The target is a carrier domain-containing protein from Candidatus Kaiserbacteria. The binding site is a mostly helical surface, with hydrophobic side chains lying beside loops that carry charged and polar groups. The binder is a nanobody, numbered sequentially along its chain rather than by an antibody scheme.

Target sequence: MKKTIQQKVLDIIRDLSRSEKKLDDHTLLSVKYLDEGIIDSFTLVEMIATLEQRFGIKFSAGELTSQTFRTLAGVITIVEKNLAEQKK

Starting nanobody: QVQLVESGGGLVQAGGSLRLSCTASGRTSGILDMAWFRQAPGKERDRVSAINRSGTHTWYHDSVKGRFTISRDNAKNTVYLQMNSLKPEDTAVYYCAAVDFDVGSPNPLTIYWGQGTQVTVSS

Folding the sequences together gives this model.
């Protein structure tokens, strides 16, 4: 089955998470994953590398340090923006 | 931009204790999220423990839970790893690591590493 961008991102964070919290997809997309301890900053570096490889994109430092990047919904938005910019 | 200096390694008998320290210096955007990694000969570098900048979230590898405790003193820019009940399997070079994901960081993907400190646990 072909996976959406959202499903690919959710699969990645679930694979990397050491959290015992069992969050549904809607909650996981909206929480601040560092603040909730879903992943730590070192795992976030790994997540970013995985996203860049999987989608063939490169995040800017401004995107990575932005408040938008602090939720998975925000990460997905930035991935979609980067993919759209590649097709110009 | 960030320099990390570890200390406290050495040779200890099984069952013994060591306390590792890591002090951060240089150009930082603030207090950093930090971790201890270790690497035994012929093995990949593995994360042992981590602590966020405020100290409110800690993480431990299952192999060290209950024996190792990470803590920090932010007035000194220092993190500690108290290692109790040491086993020969804990023998490795221990590395301090830091990441700066704060606003304005020029290198948010960079993991800063210390030089490493040797821990050897004899039978």
């Amino acid at each position: 089955m072909k996976k959406t961008i959202q499903q690919k991102v959710l699969d990645i964070i679930r694979d990397l998470s050491r959290s015992e919290k069992k969050l549904d997809d809607h909650t996981l997309l909206s929480v601040k994953y560092l603040d909730e301890g879903i992943i730590d900053s070192f795992t976030l570096v790994e997540m970013i590398a995985t996203l860049e490889q999987r989608f063939g994109i490169k995040f800017s430092a401004g995107e990575l340090t932005s408040q938008t990047f602090r939720t998975l919904a925000g990460v997905i938005t930035i991935v979609e923006k980067n993919l759209a910019e590649q097709k110009k | 931009q960030v320099q990390l200096v570890e200390s406290g390694g050495g040779l200890v008998q099984a069952g013994g204790s060591l306390r590792l320290s890591c002090t951060a210096s240089g150009r930082t955007s603030g207090i950093l999220d930090m971790a201890w990694f270790r690497q035994a000969p012929g093995k990949e570098r593995d994360r042992v423990s981590a602590i966020n900048r405020s100290g409110t979230h800690t993480w431990y590898h299952d192999s060290v839970k209950g024996r190792f405790t990470i803590s920090r003193d932010n007035a000194k820019n220092t993190v500690y790893l108290q290692m109790n009940s040491l086993k020969p399997e804990d023998t490795a070079v221990y590395y301090c690591a830091a990441v700066d994901f704060d606003v304005g960081s020029p290198n948010p993907l960079t993991i800063y590493w210390g030089q490493g400190t040797q821990v050897t646990v004899s039978s």

All structures here are models, so read every effect on binding as a prediction, not a measurement.

At the start, the nanobody's Ala35, Phe37, Ala97, Val99 and Ile111 gather around target Phe42. Its CDR3 residues Phe101, Pro108 and Leu109 cover a helical patch running from target Leu44 to Thr65. On the polar side, binder Asp33 hydrogen-bonds to target Ser41, binder His57 hydrogen-bonds to the backbone of target Asp35, and binder Arg47 forms a salt bridge with target Asp40. Each candidate mutates the working design, meaning the best nanobody so far, and is compared with it.

With D102R and G104Q, the first candidate likely ranks far below the working design as a binder. Both original CDR3 residues only graze target Thr65, and the mutant has no reliable pose. Reversing a charge and replacing a flexible glycine may disturb the loop, but the two effects cannot be separated.

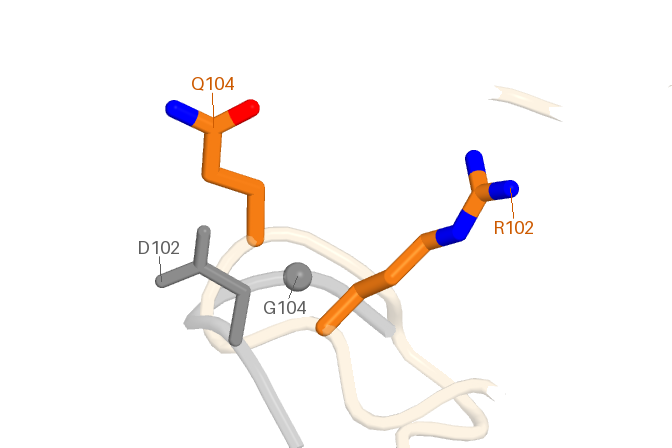
D102R and G104Q, with no target residue near enough to draw; close-ups show old side chains in gray, new ones in orange and target residues in blue. The close-ups each come from a single predicted structure, whose polar contacts are dashed; the text goes by what most predictions agree on, which may be fewer bonds.

Given M34W, the nanobody is predicted to bind about as readily as before. This CDR1 position only brushes target Phe42, as either methionine or tryptophan. The extra bulk adds no real contact, and the working design stays.

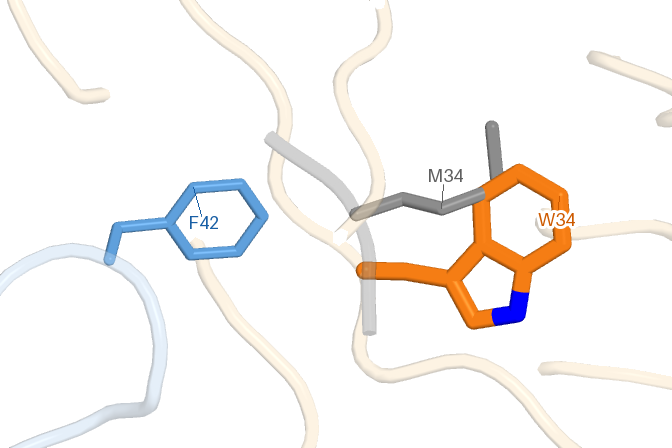
M34W beside target Phe42.

With D33S and G104P, the modeled complex seems far more loosely bound. Binder Asp33 in CDR1 had hydrogen-bonded to target Ser41, while Gly104 sat at the fringe near target Thr65. No dependable pose emerges. Serine can still hydrogen-bond, and proline restricts a backbone sharply, but either mutation could be responsible.

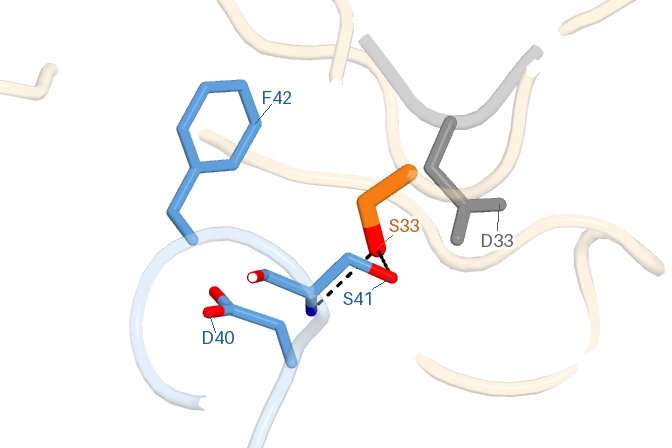
D33S with target Asp40, Ser41 and Phe42.

Upon D33T, the complex is expected to form more readily. Threonine keeps the hydrogen bond to target Ser41, adds others involving the backbone of each partner, and packs against target Asp40 and Phe42. Nearby, binder Leu32 settles against target Ser41, while Phe101 and Val103 reach target Thr65. Some contacts go, including binder Arg47's hydrogen bond to target Thr43 and Phe101's packing on target Leu44.

Threonine probably suits this spot because it offers a hydroxyl and a methyl group without placing negative charge beside target Asp40. This candidate becomes the working design.

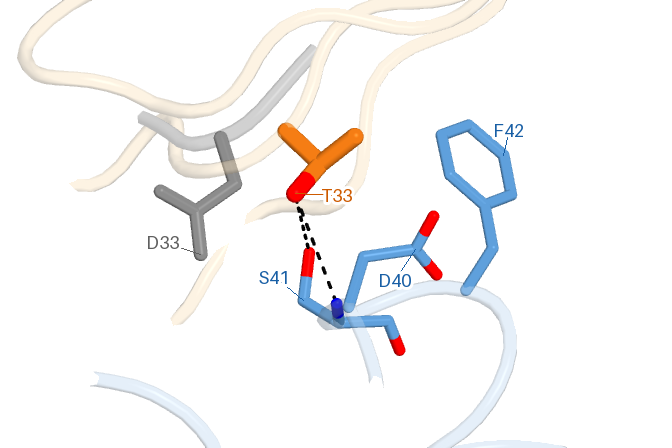
D33T with target Asp40, Ser41 and Phe42.

Together, T33D and D100Y weaken predicted affinity for the target. The restored aspartate still hydrogen-bonds to target Ser41 but sits close to the like charge of target Asp40, and binder His57 loses its bond to target Asp35. Position 100 in CDR3 makes no lasting contact either way. Repulsion is a plausible cause, consistent with the earlier gain from threonine.

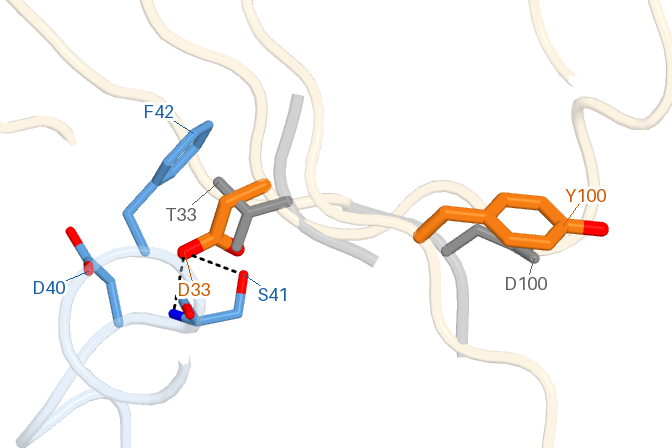
T33D and D100Y, with target Asp40, Ser41 and Phe42.

Computed affinity after H57Y and S105L stands far below that of the working design. In CDR2, tyrosine still rests on target Gly37 but lacks histidine's hydrogen bond to the target's Asp35 backbone. Binder Thr33 also loses its bond to the target's Ser41 backbone. Position 105 in CDR3 only skims target Ala61 before and after, so the lost polar contacts are the likelier explanation.

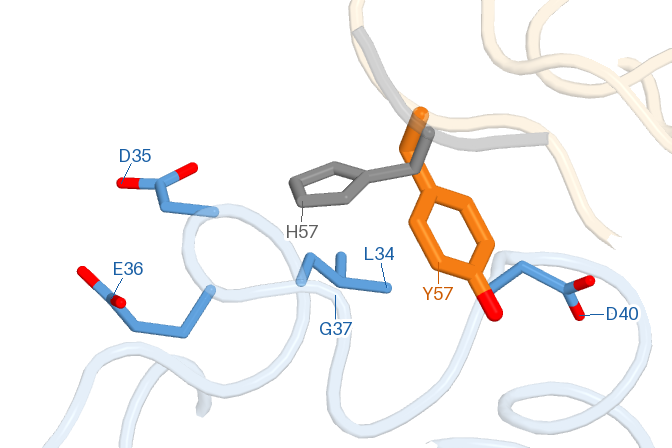
H57Y with the target stretch from Leu34 to Gly37, and Asp40.

With G55S and L109Y, the candidate likely ranks above the working design as a binder. Position 55 in CDR2 has no persistent contact as glycine or serine. In CDR3, Leu109 had packed on target Leu44, and tyrosine extends that contact to Ile48. A broad ring covering more hydrophobic helix could explain the gain, though neither mutation is tested alone. Both enter the working design.

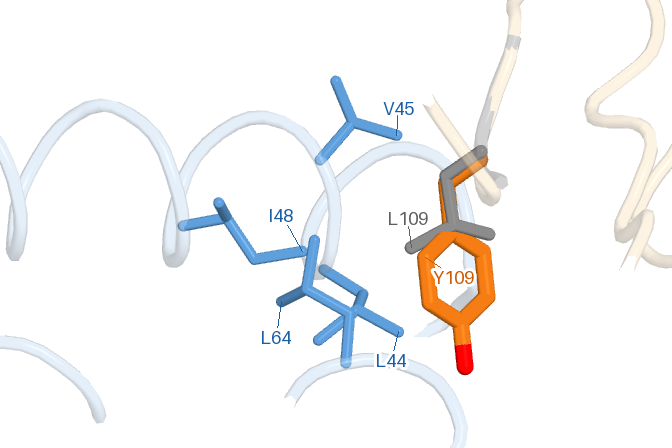
L109Y with target Leu44, Val45, Ile48 and Leu64.

Carrying S55G and H57N, the nanobody is predicted to bind less readily. Position 55 remains out of steady contact. Asparagine at 57 keeps neither histidine's hydrogen bond to target Asp35 nor its packing on Gly37. The shorter side chain may fail to reach, although the reversal at 55 could also contribute.

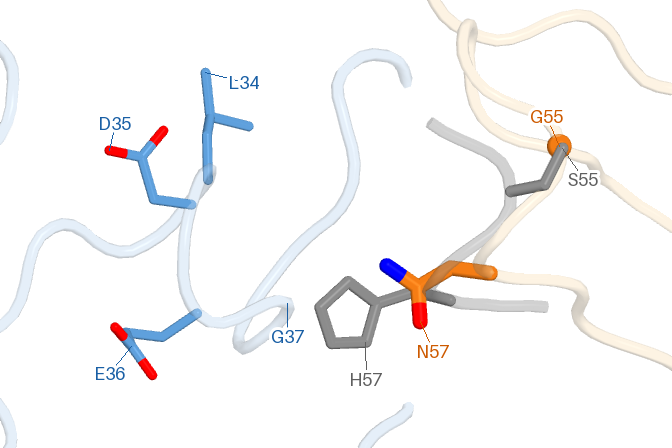
H57N and S55G, with target Leu34, Asp35, Glu36 and Gly37.

With A97I and Y109F, the modeled complex seems much more loosely bound. Binder Ala97, at the base of CDR3, had packed on target Phe42, and Tyr109 on target Leu44 and Ile48. The mutant cannot be placed with confidence. Isoleucine might crowd Phe42, or the tyrosine hydroxyl might matter, and this pairing cannot tell us which.

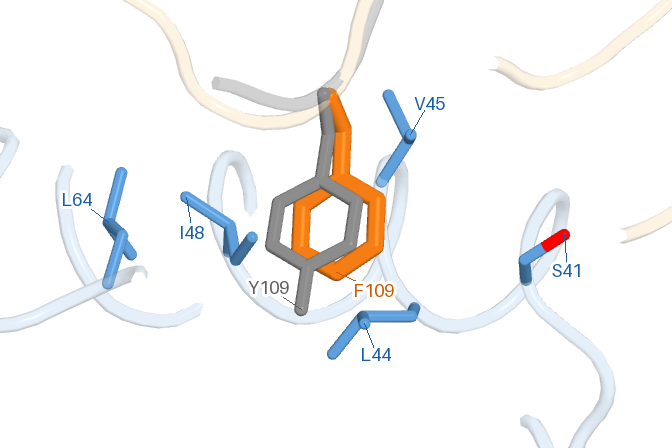
Y109F laid onto the earlier design's pose, with target Ser41, Leu44, Val45, Ile48 and Leu64.

Upon P106N, the complex is expected to form about as readily. Proline and asparagine both make only glancing contact with target Ala61. This CDR3 position apparently tolerates the swap without benefiting, and the mutation is not kept.

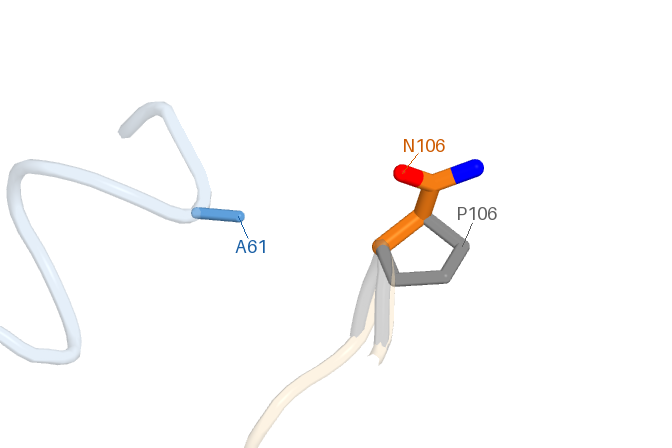
P106N beside target Ala61.

The pair T33K and V99D greatly weakens predicted affinity. Binder Thr33 had hydrogen-bonded to target Ser41, and Val99 had packed on target Ser41 and Phe42. Both now carry charge, and no credible pose results. Lysine may be too long for threonine's close fit, while burying aspartate against a phenyl ring generally costs hydration with little in return.

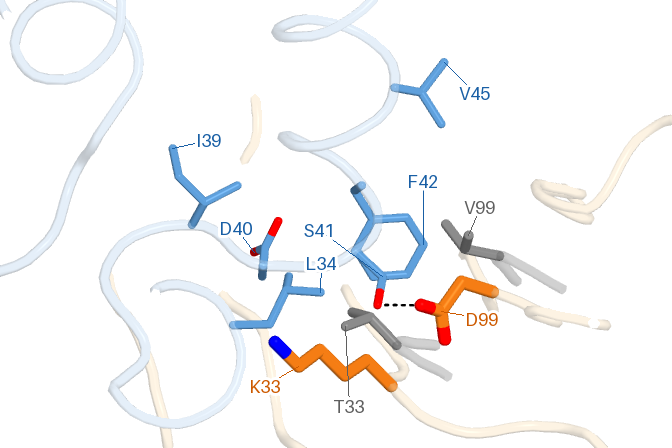
T33K and V99D, with target residues including Asp40, Ser41, Phe42 and Val45.

Computed affinity after H57K stands far below that of the working design. Lysine barely reaches target Asp35 and Gly37, and the backbone hydrogen bond disappears. Binder Thr33 also loses its packing on target Asp40, and Tyr109 its packing on target Ile48.

A positive charge might look attractive beside acidic residues, but this single mutation suggests that geometry matters more. Tyrosine, asparagine and lysine all miss the hydrogen bond that histidine makes.

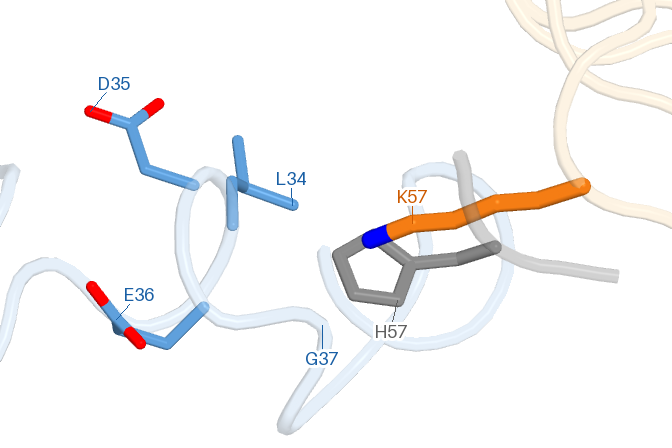
H57K with target Leu34, Asp35, Glu36 and Gly37.

With L32F and Y109G, the candidate likely ranks below the working design as a binder. In CDR1, phenylalanine trades leucine's contact with target Ser41 for one with Leu34. Glycine at 109 gives up the packing on target Leu44 and Ile48 and only grazes Val45. New contacts, including a hydrogen bond from binder His57 to the target's Glu36 backbone, apparently do not compensate. Uncovering the hydrophobic helix is a reasonable suspect, though it is not isolated.

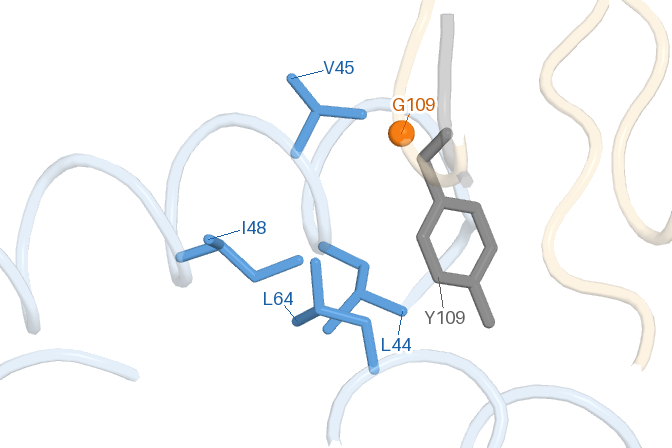
Y109G with target Leu44, Val45, Ile48 and Leu64.

Given L32N and I111E, the nanobody is predicted to bind far less readily. Binder Leu32 had rested on target Ser41, and Ile111 in CDR3 on target Phe42 and Val45. No trustworthy pose is found. Both mutations replace hydrocarbon with polar groups, and glutamate looks especially ill-suited to the nonpolar surface that isoleucine covered.

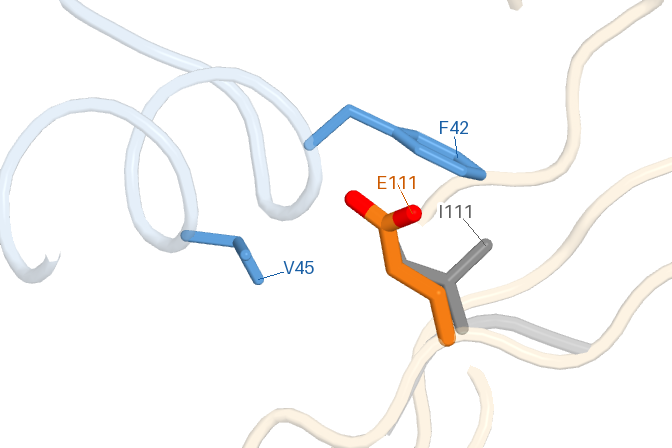
I111E with target Phe42 and Val45.

With L32F and T33L, the modeled complex seems far more loosely bound. Both original residues had contacted target Ser41, and the mutant has no well-defined pose. Leucine lacks threonine's hydroxyl and cannot make its side-chain hydrogen bonds. Since Phe32 allowed a pose earlier, suspicion leans toward position 33, although the accompanying mutation differs.

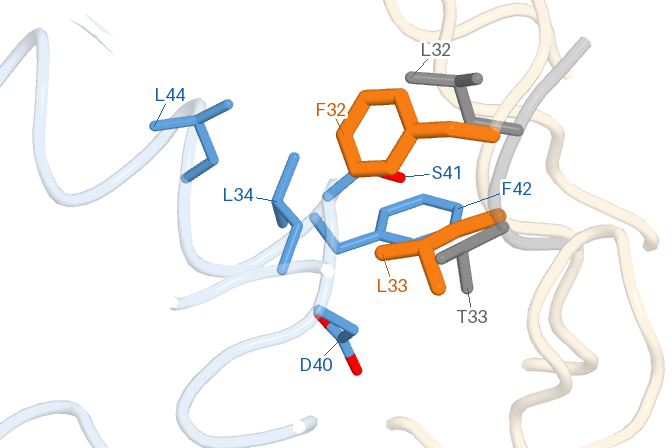
T33L and L32F laid onto the earlier design's pose, with target Leu34, Asp40, Ser41, Phe42 and Leu44.

Upon G104N, the complex is expected to form about as readily. Neither glycine nor asparagine holds a contact with the target here. The result shows that glycine is not essential at this CDR3 position, but the working design is unchanged.

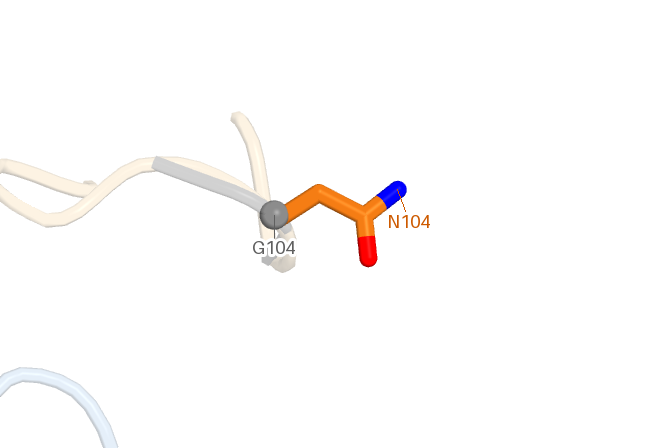
G104N, with no target residue near enough to draw.

Combining A35L and G104N improves predicted affinity for the target. Asn104 again makes no steady contact and had little effect alone, which points to the leucine. Like alanine, binder Leu35 in CDR1 packs on target Phe42, but it offers more hydrophobic surface. The surroundings adjust: binder Thr33 and Ala97 lose contact with that ring, while framework Trp113 gains it. Leucine probably fills the space around Phe42 more completely. Both mutations join the working design.

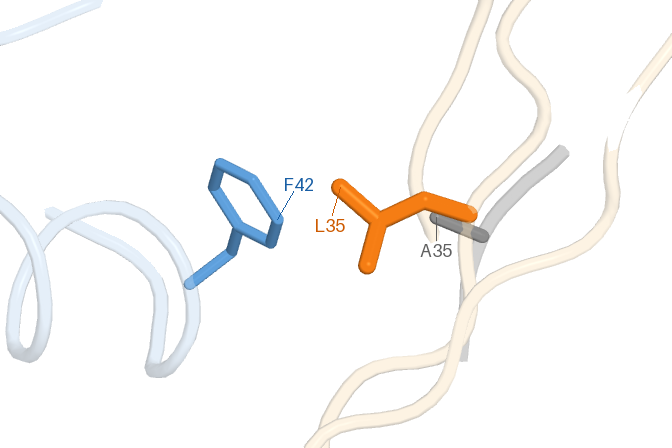
A35L beside target Phe42.

Computed affinity after T33D and F101L stands far below that of the working design. Binder Thr33 had hydrogen-bonded to target Ser41, and Phe101 had packed on target Thr65. The model yields no convincing pose. Aspartate presumably brings back the repulsion with target Asp40, and the smaller leucine may weaken CDR3 packing as well.

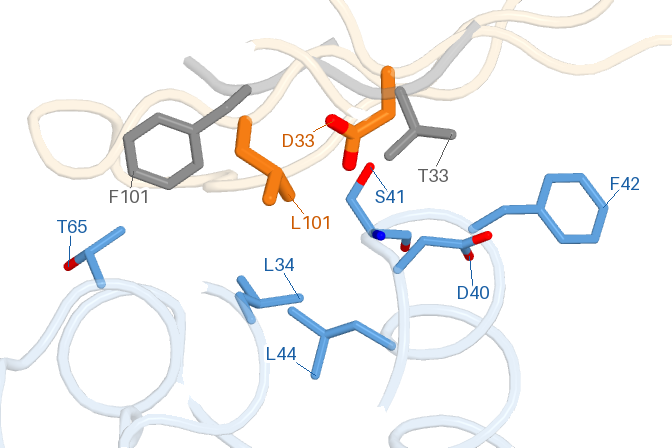
T33D and F101L laid onto the earlier design's pose, with target residues including Asp40, Ser41, Phe42 and Thr65.

With P108W, the candidate likely ranks far below the working design as a binder. Proline in CDR3 had fitted against target Ala61, Leu64 and Thr65. Tryptophan touches target Leu34, Leu44, Thr65 and Arg70 and hydrogen-bonds to the Thr65 backbone, but it does so in a different pose. The large ring probably cannot be accommodated in the original arrangement, so its new contacts are no sign of a better fit.

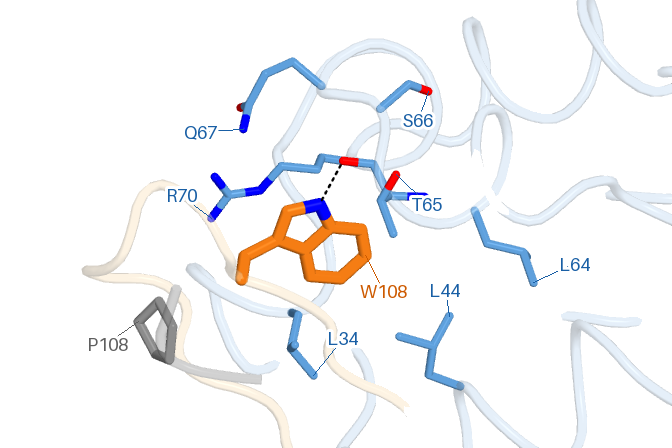
P108W with the old binder laid onto the new pose, showing target residues including Leu34, Leu44, Thr65 and Arg70.

The best design overall carries D33T, A35L, G55S, G104N and L109Y. It is predicted to bind far better than the starting nanobody, and its interface is modeled with confidence.

Final nanobody: QVQLVESGGGLVQAGGSLRLSCTASGRTSGILTMLWFRQAPGKERDRVSAINRSSTHTWYHDSVKGRFTISRDNAKNTVYLQMNSLKPEDTAVYYCAAVDFDVNSPNPYTIYWGQGTQVTVSS

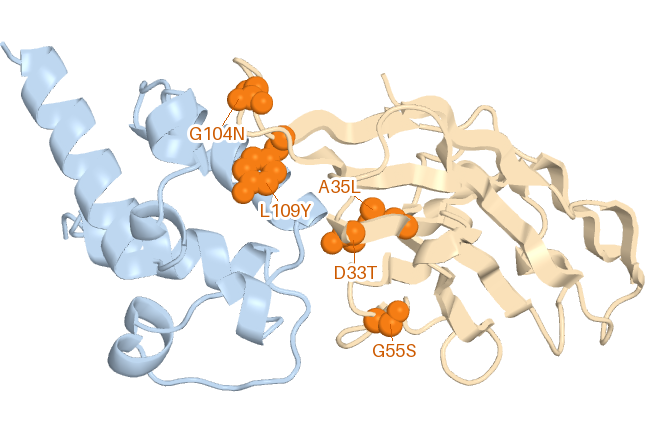
The whole final complex, with the target in pale blue, the binder in pale orange and side chains that differ from the start as orange spheres.

For this target, the predictions favor a close hydrophobic enclosure around Phe42, supplied by binder Leu35, Phe37, Val99, Ile111 and Trp113. On the neighboring helices, they favor a broad side chain such as tyrosine at binder position 109, which finally rests on target Leu44 and Val45. They also favor compact Pro108 against target Ala61, Leu64 and Thr65, with Phe101 and Val103 meeting Thr65 too.

On the polar side, the preferred residues are small, neutral Thr33, hydrogen-bonded to target Ser41, and His57, reaching the target's Asp35 backbone. Binder Arg47 retains its salt bridge to target Asp40 and Trp59 packs on target Arg18, though neither is mutated here.

The predictions argue against negative charge at binder position 33, replacing His57 and adding bulk at 108. Less certainly, because the mutations come in pairs, they discourage charge at 99 or 111 and stripping the side chain from 109. Single mutations at positions that scarcely meet the target, such as 34, 104 and 106, offer little predicted gain.